Reading an antibody interface on a Dabb family protein, one mutation at a time

The target is a Dabb family protein from Stappia, and the binder is an antibody Fv, a heavy-chain and a light-chain variable domain. Every structure and every outcome described here is calculated, not measured in a laboratory. Residues are numbered sequentially along each chain as shown.

Target sequence: MYTHIVLLQLSGLDADFHSKTEALISELKEELPFVRSYAFVRNEARRSSGYDWAILSSFDTAADHERYQASRMHRRIQDFMERYIDGLIVCDAATAPAP
Starting design: VH: QVQLVQSGAEVKKPGSSVKVSCKASGGSIFWYEVGWVRQAPGQGLEWVGSVYQVYRETNYARKFQGRVTITADKSSNIAYMELTSLRFEDTAVYYCARINVNFTPGGASIIRPEETVWGQGTTVTVSS VL: QSALTQPPSASGSPGQSVTISCTGTYNDVGNLKSLSWYQQHAGKVPKLMIFEVSKRPSGVPDRFSGSKSGNTASLTVSGLQAEDEADYYCSSLSAKTRLLVFGGGTKLTVL

Backbone model:
Amino acid sequence: MYTHIVLLQLSGLDADFHSKTEALISELKEELPFVRSYAFVRNEARRSSGYDWAILSSFDTAADHERYQASRMHRRIQDFMERYIDGLIVCDAATAPAP
Amino acid sequence: QVQLVQSGAEVKKPGSSVKVSCKASGGSIFWYEVGWVRQAPGQGLEWVGSVYQVYRETNYARKFQGRVTITADKSSNIAYMELTSLRFEDTAVYYCARINVNFTPGGASIIRPEETVWGQGTTVTVSS
Amino acid sequence: QSALTQPPSASGSPGQSVTISCTGTYNDVGNLKSLSWYQQHAGKVPKLMIFEVSKRPSGVPDRFSGSKSGNTASLTVSGLQAEDEADYYCSSLSAKTRLLVFGGGTKLTVL
């Protein structure tokens, strides 16, 4: 299993941000069935350093993560999120034995 | 389609500075590595450095460390390369390029190669 | 000094095949997995011809092919045409330094 975590500093969220985000994630899951999991969550840690939101995602392989990174669906999410992003940090790691 | 348009040619004296701009249209630079490559007359391509704005990351080739600053402005969609303490050997054509790079434990690669775009080049001449 | 070494020149007659080599340090450029080839005609911007060793972008003819063996990558131009006369650069991203590295370039002459 390959895990891709994005910690996000966001600002300027409008009233329909969360509903649009969930709609994009639903579309992602339909268009990219190889994505094992994908969630947008609030970072509940008190020591978040302003990274109050996260994308938590997983893939069967690093190659599937690369397929996601290269997809048009990834670009659509990037285009939607860009205006809200003040900063981000990425953690990519293998988290399970490869087959 | 995405285009990168660079600022015009510059003639500079040794010891001065130059700042070259690279404006993108038809697409954002925020999610991409914007790199700077130079080519001296009759010479090959040489990497100067880059900015990867979303990650707040810059990388400079060792020979330019301390003399180059590469920045990007999200709202204007412009990247800049500033080179200080100019020398005669800094005479070159300077290109910007927008590159979609993926870094994994297995290496680095260019993804969606149709999105790779080069600017037209900016001639910087250093003469006394 | 570049970590990617190319011959300074290569030549062939129309219709022939020409191979241009690019040799790198194994540790510095990640086994050449990210290796790209650029074509540059005089006075023009570089054009991406090959990426990830052997993949062609849309619009690049299949007579351009890439391969590698060990720490040496090769660009092969088959069915050589006059418009193939240009400078060719290999390039790789260093995963360690995150810098793009270029070879010294090869001037291809069509005889």

The site combines helix, loop and strand. Target Glu66, Gln69, Ala70, Arg75, Gln78 and Glu82 lie in helices, Ile85 in a loop, and Asp86, Leu88 and Val90 in a strand. It therefore offers both charged and greasy patches.

In the starting model the heavy chain does the work. In CDR-H1, Ser28 hydrogen-bonds to target Glu82, while Phe30 and Trp31 pack against Glu82 and Ile85. In CDR-H2, Val54 and Tyr55 cover Leu88, and Arg56 hydrogen-bonds to the backbone of Asp86. In CDR-H3, Asn102, Thr104, Ile111 and Arg112 meet the helix around Glu66, Gln69 and Ala70, and Glu115 forms a salt bridge with Arg75. Each trial below changes the working design, the best version so far.

Trial 1. Q: What happens when heavy-chain Phe30Lys in CDR-H1 and Arg56Leu in CDR-H2 are made together? A: The pair is predicted to be very harmful, and the working design stays as it was. Phe30 had packed on target Glu82 and Ile85, and Arg56 had hydrogen-bonded to the backbone of Asp86. Neither replacement settles into a position the model can be trusted on. Losing a greasy ring and a polar, charged group may both matter, but the pair cannot say which costs more.

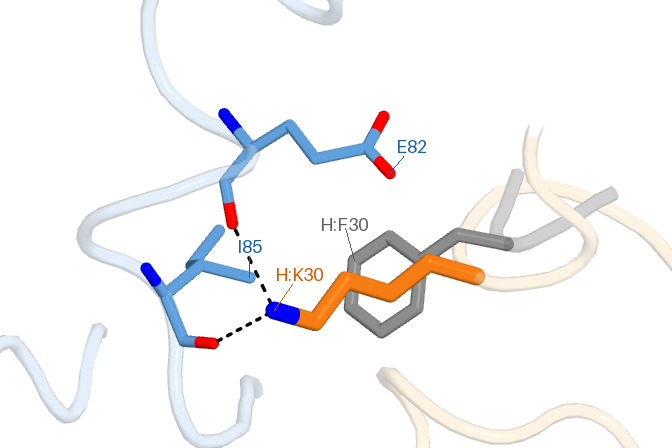
Close-up of heavy-chain Phe30Lys, with the old side chain in gray, the new one in orange, and target Glu82 and Ile85 in blue. Here and below, any dashes link polar atoms that lie close in one sampled model; the text follows the consensus of the predictions, so the two can differ.

Trial 2. Q: How does the working design respond to heavy-chain Thr104Ser in CDR-H3? A: The mutation is computed to be neutral, so it is not carried forward. Thr104 had packed on target Glu66 and hydrogen-bonded to it; Ser104 holds no lasting contact. Since the ranking hardly moves, those Thr104 contacts probably contribute little.

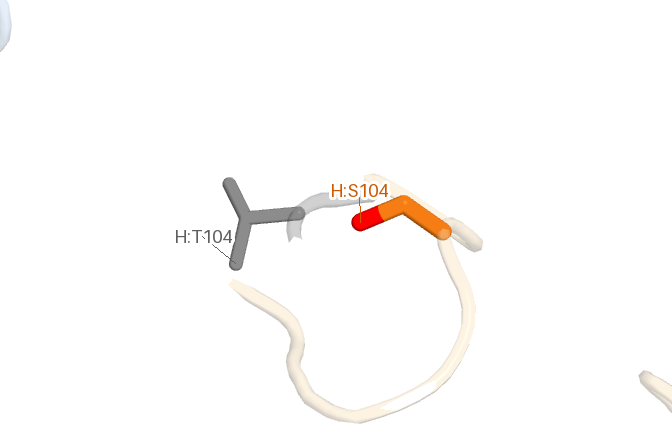
Close-up of heavy-chain Thr104Ser, with the old binder laid onto the new pose and no target residue close enough to be drawn.

Trial 3. Q: What do heavy-chain Tyr55Phe in CDR-H2 and Asn102Tyr in CDR-H3 do together? A: The pair is predicted to be harmless but no improvement, and the working design is kept. Phe55 still packs on target Leu88 and Val90, as Tyr55 did. Tyr102 trades packing on Gln69 for packing on Glu66 plus a hydrogen bond to it, while Thr104 loses its own hydrogen bond to Glu66. Arg56 also gains one to Gln9. The gains and losses seem to balance.

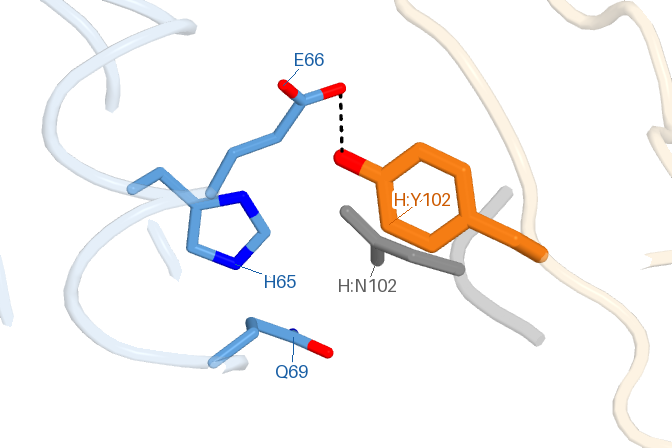
Close-up of heavy-chain Asn102Tyr with target His65, Glu66 and Gln69.

Trial 4. Q: What if heavy-chain Asn102 in CDR-H3 becomes aspartate, Asn102Asp? A: This version ranks higher and becomes the working design. The contacts do not readily explain why. Asp102 loses the packing on target Gln69 and finds no steady partner, Thr104 lets go of Glu66, and Trp31 loses a hydrogen bond to the backbone of Gln78. In return, Arg56 hydrogen-bonds to Gln9, and the backbones of Val54 and Leu88 pair.

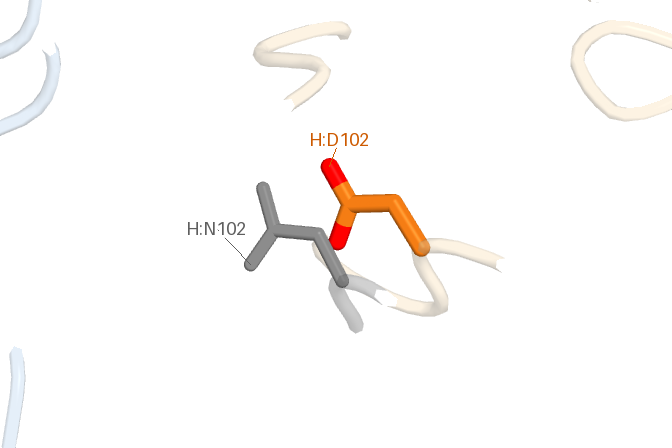
Close-up of heavy-chain Asn102Asp, with the old binder laid onto the new pose and no target residue close enough to be drawn.

Trial 5. Q: What follows from heavy-chain Arg56Gly in CDR-H2? A: The mutant underperforms in silico, and Arg56 stays. Arg56 had hydrogen-bonded to target Gln9 and to the backbone of Asp86, and had packed on Asp86. Gly56 keeps none of this, probably because it has no side chain to reach with.

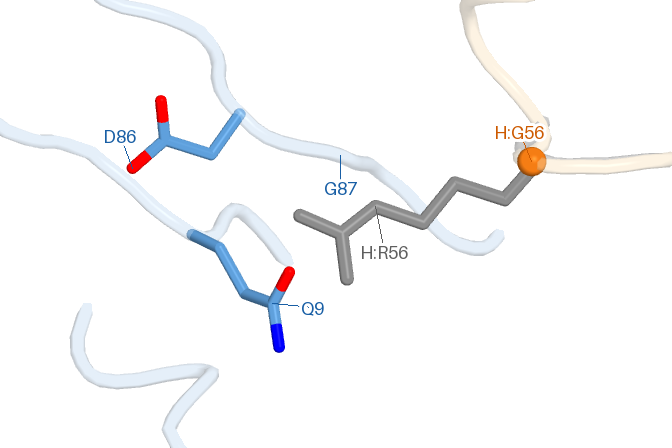
Close-up of heavy-chain Arg56Gly with target Gln9, Asp86 and Gly87.

Trial 6. Q: How does heavy-chain Ser109Ala in CDR-H3 fare? A: It is computed to make almost no difference, and the working design is unchanged. Neither Ser109 nor Ala109 has a steady contact with the target, which fits the flat result. The framework residue Lys74 does lose its packing on target Glu82, apparently at little cost.

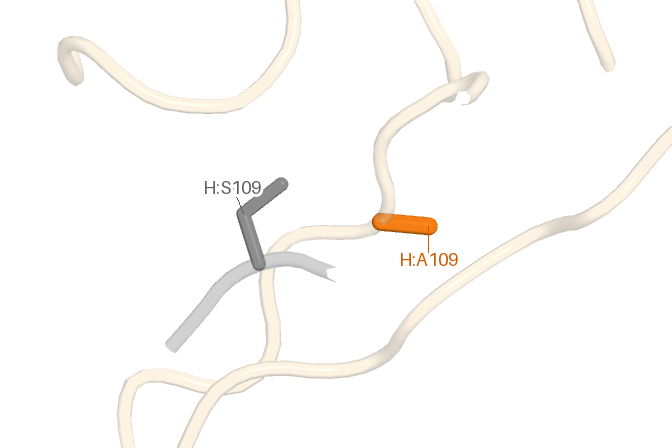
Close-up of heavy-chain Ser109Ala, with the old binder laid onto the new pose and no target residue close enough to be drawn.

Trial 7. Q: What does heavy-chain Phe30Tyr in CDR-H1, a one-hydroxyl addition, do? A: It ranks far lower, and Phe30 is retained. Phe30 packs on target Glu82 and Ile85, whereas Tyr30 has no position the model can vouch for. The added polar group may suit this spot poorly, but the contacts cannot confirm that.

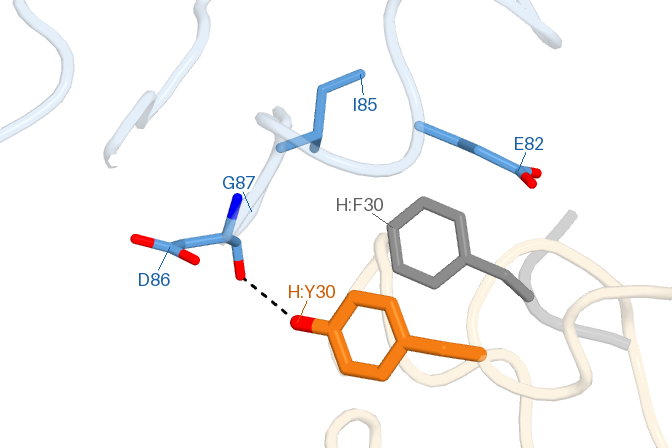
Close-up of heavy-chain Phe30Tyr with target Glu82, Ile85, Asp86 and Gly87.

Trial 8. Q: What happens when heavy-chain Trp31Phe in CDR-H1 and Asn100Tyr in CDR-H3 arrive together? A: The pair is predicted to improve binding and becomes the working design. Phe31 keeps the packing on target Gln78, Glu82 and Ile85 but gives up Trp31's hydrogen bond to Glu82. Asn100 had no steady contact; Tyr100 packs on Gln78 and hydrogen-bonds to both Gln69 and Gln78. Ile111 also packs on Glu66, Gln69 and Ala70. Tyr100 looks like the larger contributor, though this trial alone cannot separate the two.

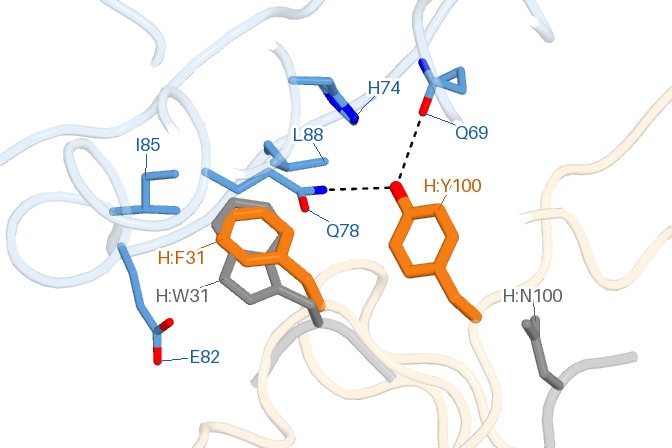
Close-up of heavy-chain Trp31Phe and Asn100Tyr with target Gln69, His74, Gln78, Glu82, Ile85 and Leu88.

Trial 9. Q: With Phe31 left in place, what does heavy-chain Tyr100Asn in CDR-H3 do? A: It is computed to be strongly unfavorable, and Tyr100 stays. Asn100 loses the hydrogen bonds to target Gln69 and Gln78 and the packing on Gln78. Ser28 also loses its hydrogen bond to Glu82, and a new salt bridge from Lys74 to Asp86 does not compensate. Tyrosine's larger aromatic side chain is probably what lets it bridge these two glutamines.

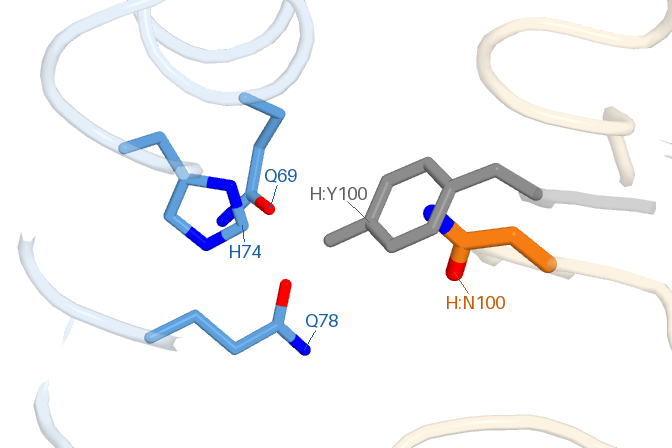
Close-up of heavy-chain Tyr100Asn with target Gln69, His74 and Gln78.

Trial 10. Q: What is the effect of heavy-chain Asp102Leu in CDR-H3? A: The mutant outperforms its parent in silico and becomes the working design. Asp102 made only passing contact with target His65, Glu66 and Gln69, while Leu102 packs on Glu66 and Gln69. Light-chain Lys33 also forms a salt bridge with Glu66. Removing a negative charge near the negative Glu66 is a likely part of the gain.

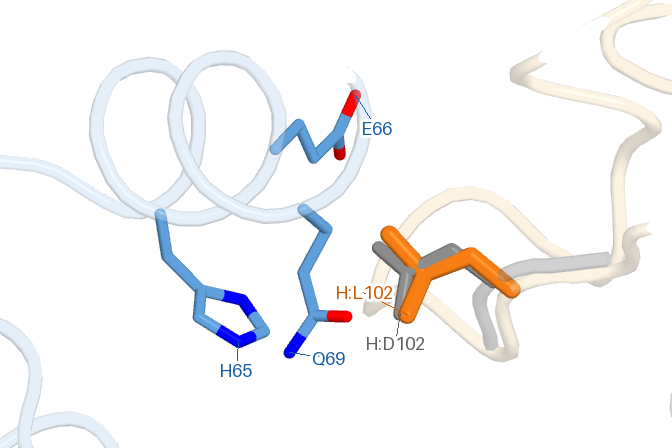
Close-up of heavy-chain Asp102Leu with target His65, Glu66 and Gln69.

Trial 11. Q: What do heavy-chain Phe31Leu in CDR-H1 and Tyr55Arg in CDR-H2 do as a pair? A: Together they are predicted to impair binding, and neither is kept. Leu31 holds target Glu82 and Ile85 but drops Gln78; Arg55 holds Leu88 but drops Val90. Arg56 also loses its hydrogen bond to the backbone of Asp86. Both changes remove an aromatic ring from a packed spot, a plausible cause that the pair cannot apportion.

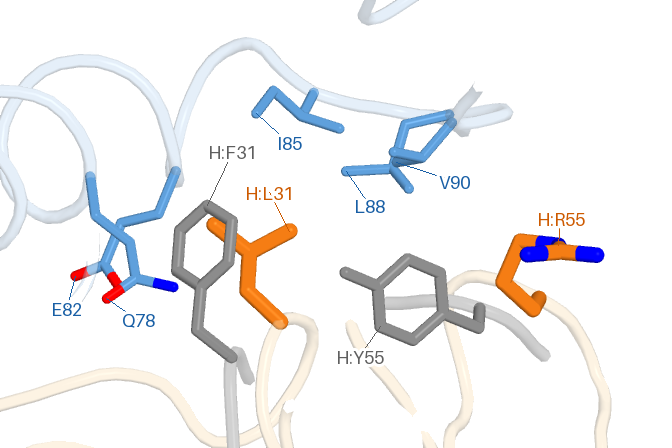
Close-up of heavy-chain Phe31Leu and Tyr55Arg with target Gln78, Glu82, Ile85, Leu88 and Val90.

Trial 12. Q: What if heavy-chain Ser28Lys and Phe31Ser, both in CDR-H1, are combined? A: The combination ranks far lower, and the working design stands. Lys28 packs on target Glu82 where Ser28 had hydrogen-bonded to it. Ser31 hydrogen-bonds to Glu82, and its backbone does so to Gln78, but the packing on Ile85 is gone. Tyr100 loses its hydrogen bond to Gln78 as well. A small polar residue probably cannot replace the greasy ring at position 31, though Lys28 may share the blame.

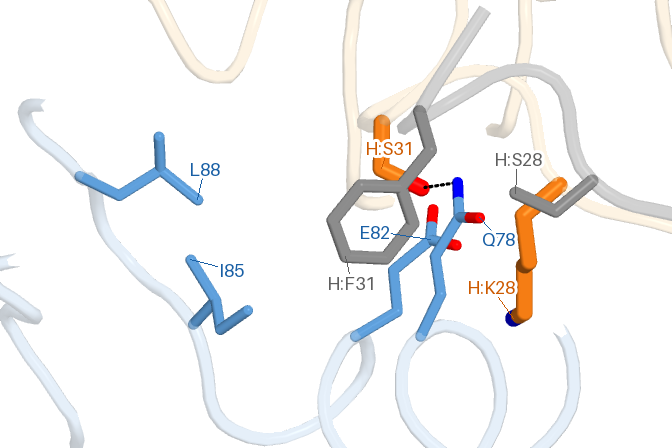
Close-up of heavy-chain Phe31Ser and Ser28Lys with target Gln78, Glu82, Ile85 and Leu88.

Trial 13. Q: How do heavy-chain Phe30Leu in CDR-H1 and Arg56Phe in CDR-H2 perform together? A: They are predicted to be very harmful, and both are dropped. Leu30 still packs on target Glu82 and Ile85. Phe56 packs on Gly87 but loses the hydrogen bonds to Gln9 and to the backbone of Asp86. Phenylalanine's nonpolar side chain cannot make such bonds, which may explain much of the drop, although Leu30 is not cleared.

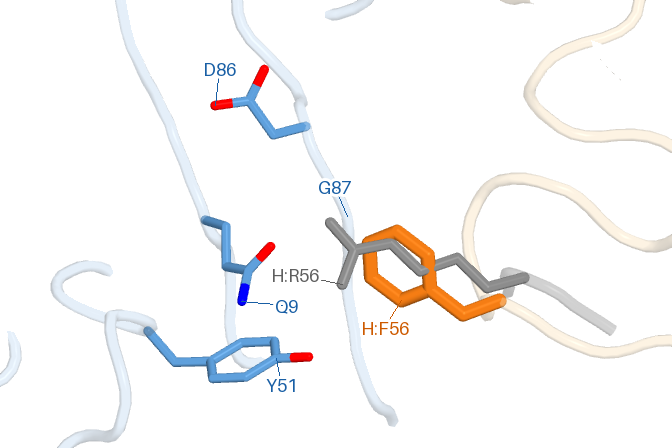
Close-up of heavy-chain Arg56Phe with target Gln9, Tyr51, Asp86 and Gly87.

Trial 14. Q: What comes of heavy-chain Pro105Ile and Ile111Phe, both in CDR-H3? A: This pair underperforms badly in silico, so the working design remains. Ile105 gains packing on target Asp92, but Phe111 loses Ile111's packing on Gln69 and Ala70. Around them, Leu102 comes off Glu66, Tyr100 loses its hydrogen bond to Gln69, and Arg112 loses the one to Gln78. The bulkier ring at 111 may not fit, but the two mutations are not separated.

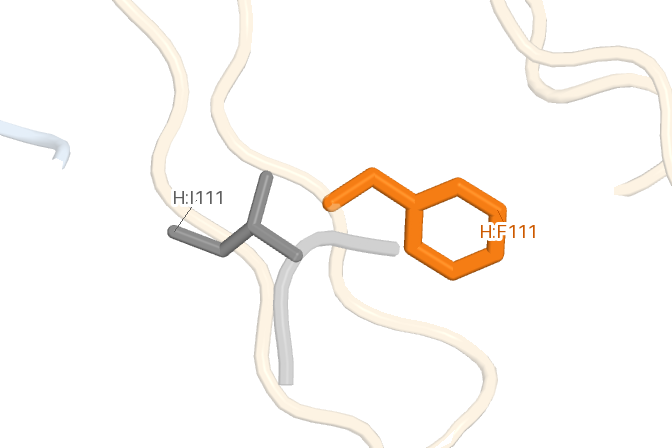
Close-up of heavy-chain Ile111Phe, with the old binder laid onto the new pose and no target residue close enough to be drawn.

Trial 15. Q: What do heavy-chain Phe31Pro in CDR-H1 and Ile111Gln in CDR-H3 do together? A: They are computed to be strongly unfavorable, and neither is carried forward. Phe31 had packed on target Gln78, Glu82 and Ile85, and Ile111 on Gln69 and Ala70. Neither new residue is placed reliably. Two greasy contacts are put at risk at once, so the cost cannot be divided between them.

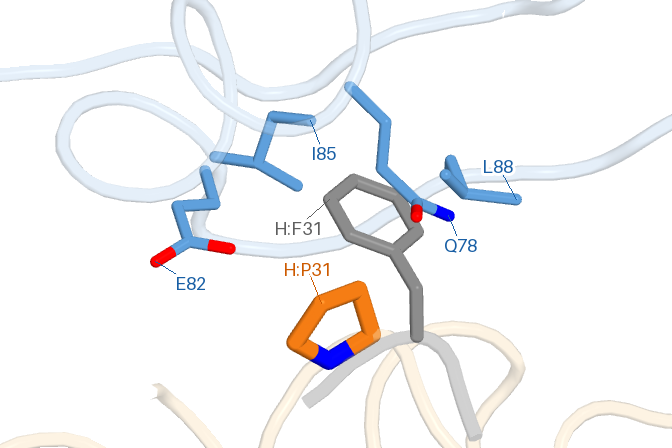
Close-up of heavy-chain Phe31Pro with target Gln78, Glu82, Ile85 and Leu88.

Trial 16. Q: What does the charge-preserving heavy-chain Arg112Lys in CDR-H3 do? A: It is predicted to impair binding severely, and Arg112 stays. Lys112 still packs on target Ala70 but loses the packing on Arg75 and the hydrogen bond to Gln78. Ile111 comes away from Gln69, and light-chain Lys33 loses its salt bridge with Glu66. Positive charge alone, it seems, is not enough here.

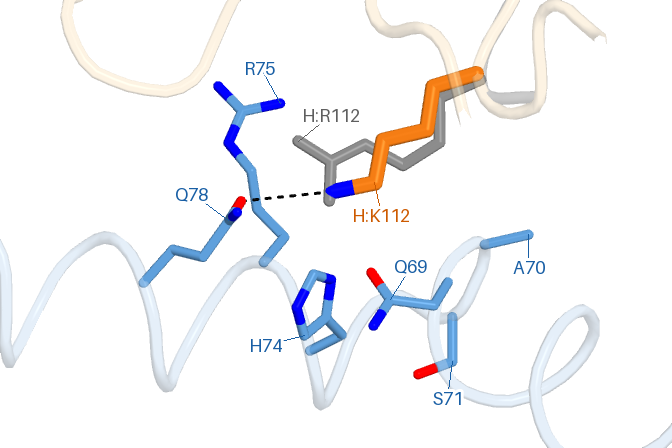
Close-up of heavy-chain Arg112Lys with target Gln69, Ala70, Ser71, His74, Arg75 and Gln78.

Trial 17. Q: How does heavy-chain Phe31Val in CDR-H1 compare? A: It ranks lower, and Phe31 is kept. Val31 packs on the same target residues, Gln78, Glu82 and Ile85, and its backbone hydrogen-bonds to Gln78. Nearby, however, Phe30 shifts from Glu82 to Asp86, and Arg56 loses its hydrogen bond to the backbone of Asp86. The smaller, non-aromatic side chain probably supports its neighbors less well.

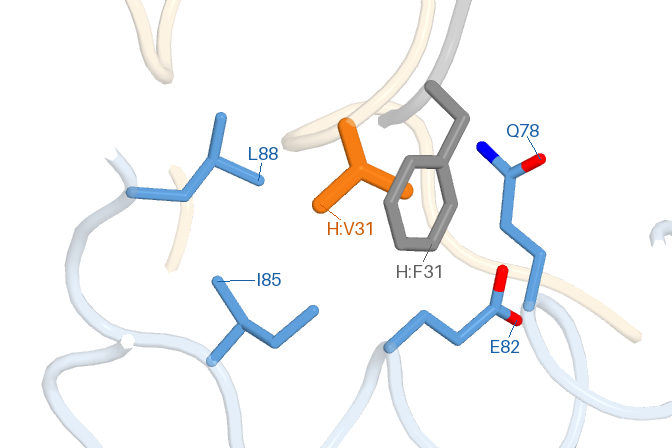
Close-up of heavy-chain Phe31Val with target Gln78, Glu82, Ile85 and Leu88.

The best design overall is the one reached in trial 10. It carries heavy-chain Trp31Phe, Asn100Tyr and Asn102Leu, and is predicted to rank far above the starting design.

Final design: VH: QVQLVQSGAEVKKPGSSVKVSCKASGGSIFFYEVGWVRQAPGQGLEWVGSVYQVYRETNYARKFQGRVTITADKSSNIAYMELTSLRFEDTAVYYCARIYVLFTPGGASIIRPEETVWGQGTTVTVSS VL: QSALTQPPSASGSPGQSVTISCTGTYNDVGNLKSLSWYQQHAGKVPKLMIFEVSKRPSGVPDRFSGSKSGNTASLTVSGLQAEDEADYYCSSLSAKTRLLVFGGGTKLTVL

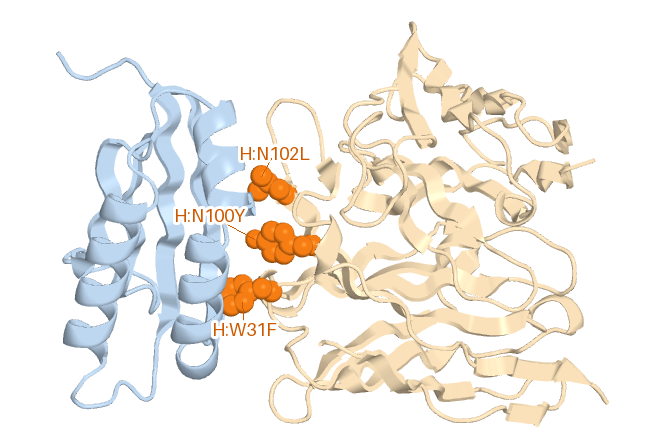
The whole final complex, with the target in pale blue, the binder in pale orange, and the side chains that differ from the start as orange spheres.

What does this target want from a binder? The predictions favor a greasy, aromatic CDR-H1 against target Glu82 and Ile85. Phenylalanine is best at heavy-chain position 30, where even tyrosine ranks far lower. It also serves well at 31, where valine alone ranks lower and leucine, serine and proline do so in pairs. Position 56 calls for arginine, which reaches Gln9 and the backbone of Asp86; glycine alone is unfavorable, and leucine and phenylalanine fail in pairs.

In CDR-H3, the predictions favor tyrosine at 100 to engage Gln69 and Gln78, leucine at 102 beside Glu66, and arginine at 112, which lysine does not replace. Isoleucine at 111 looks worth keeping, though its replacements were tried only in pairs. Positions 104 and 109 tolerate the small changes tested. Above all, avoid trimming the aromatic residues of CDR-H1, removing the arginines at 56 and 112, or placing a negative charge near Glu66 when a greasy side chain can pack there.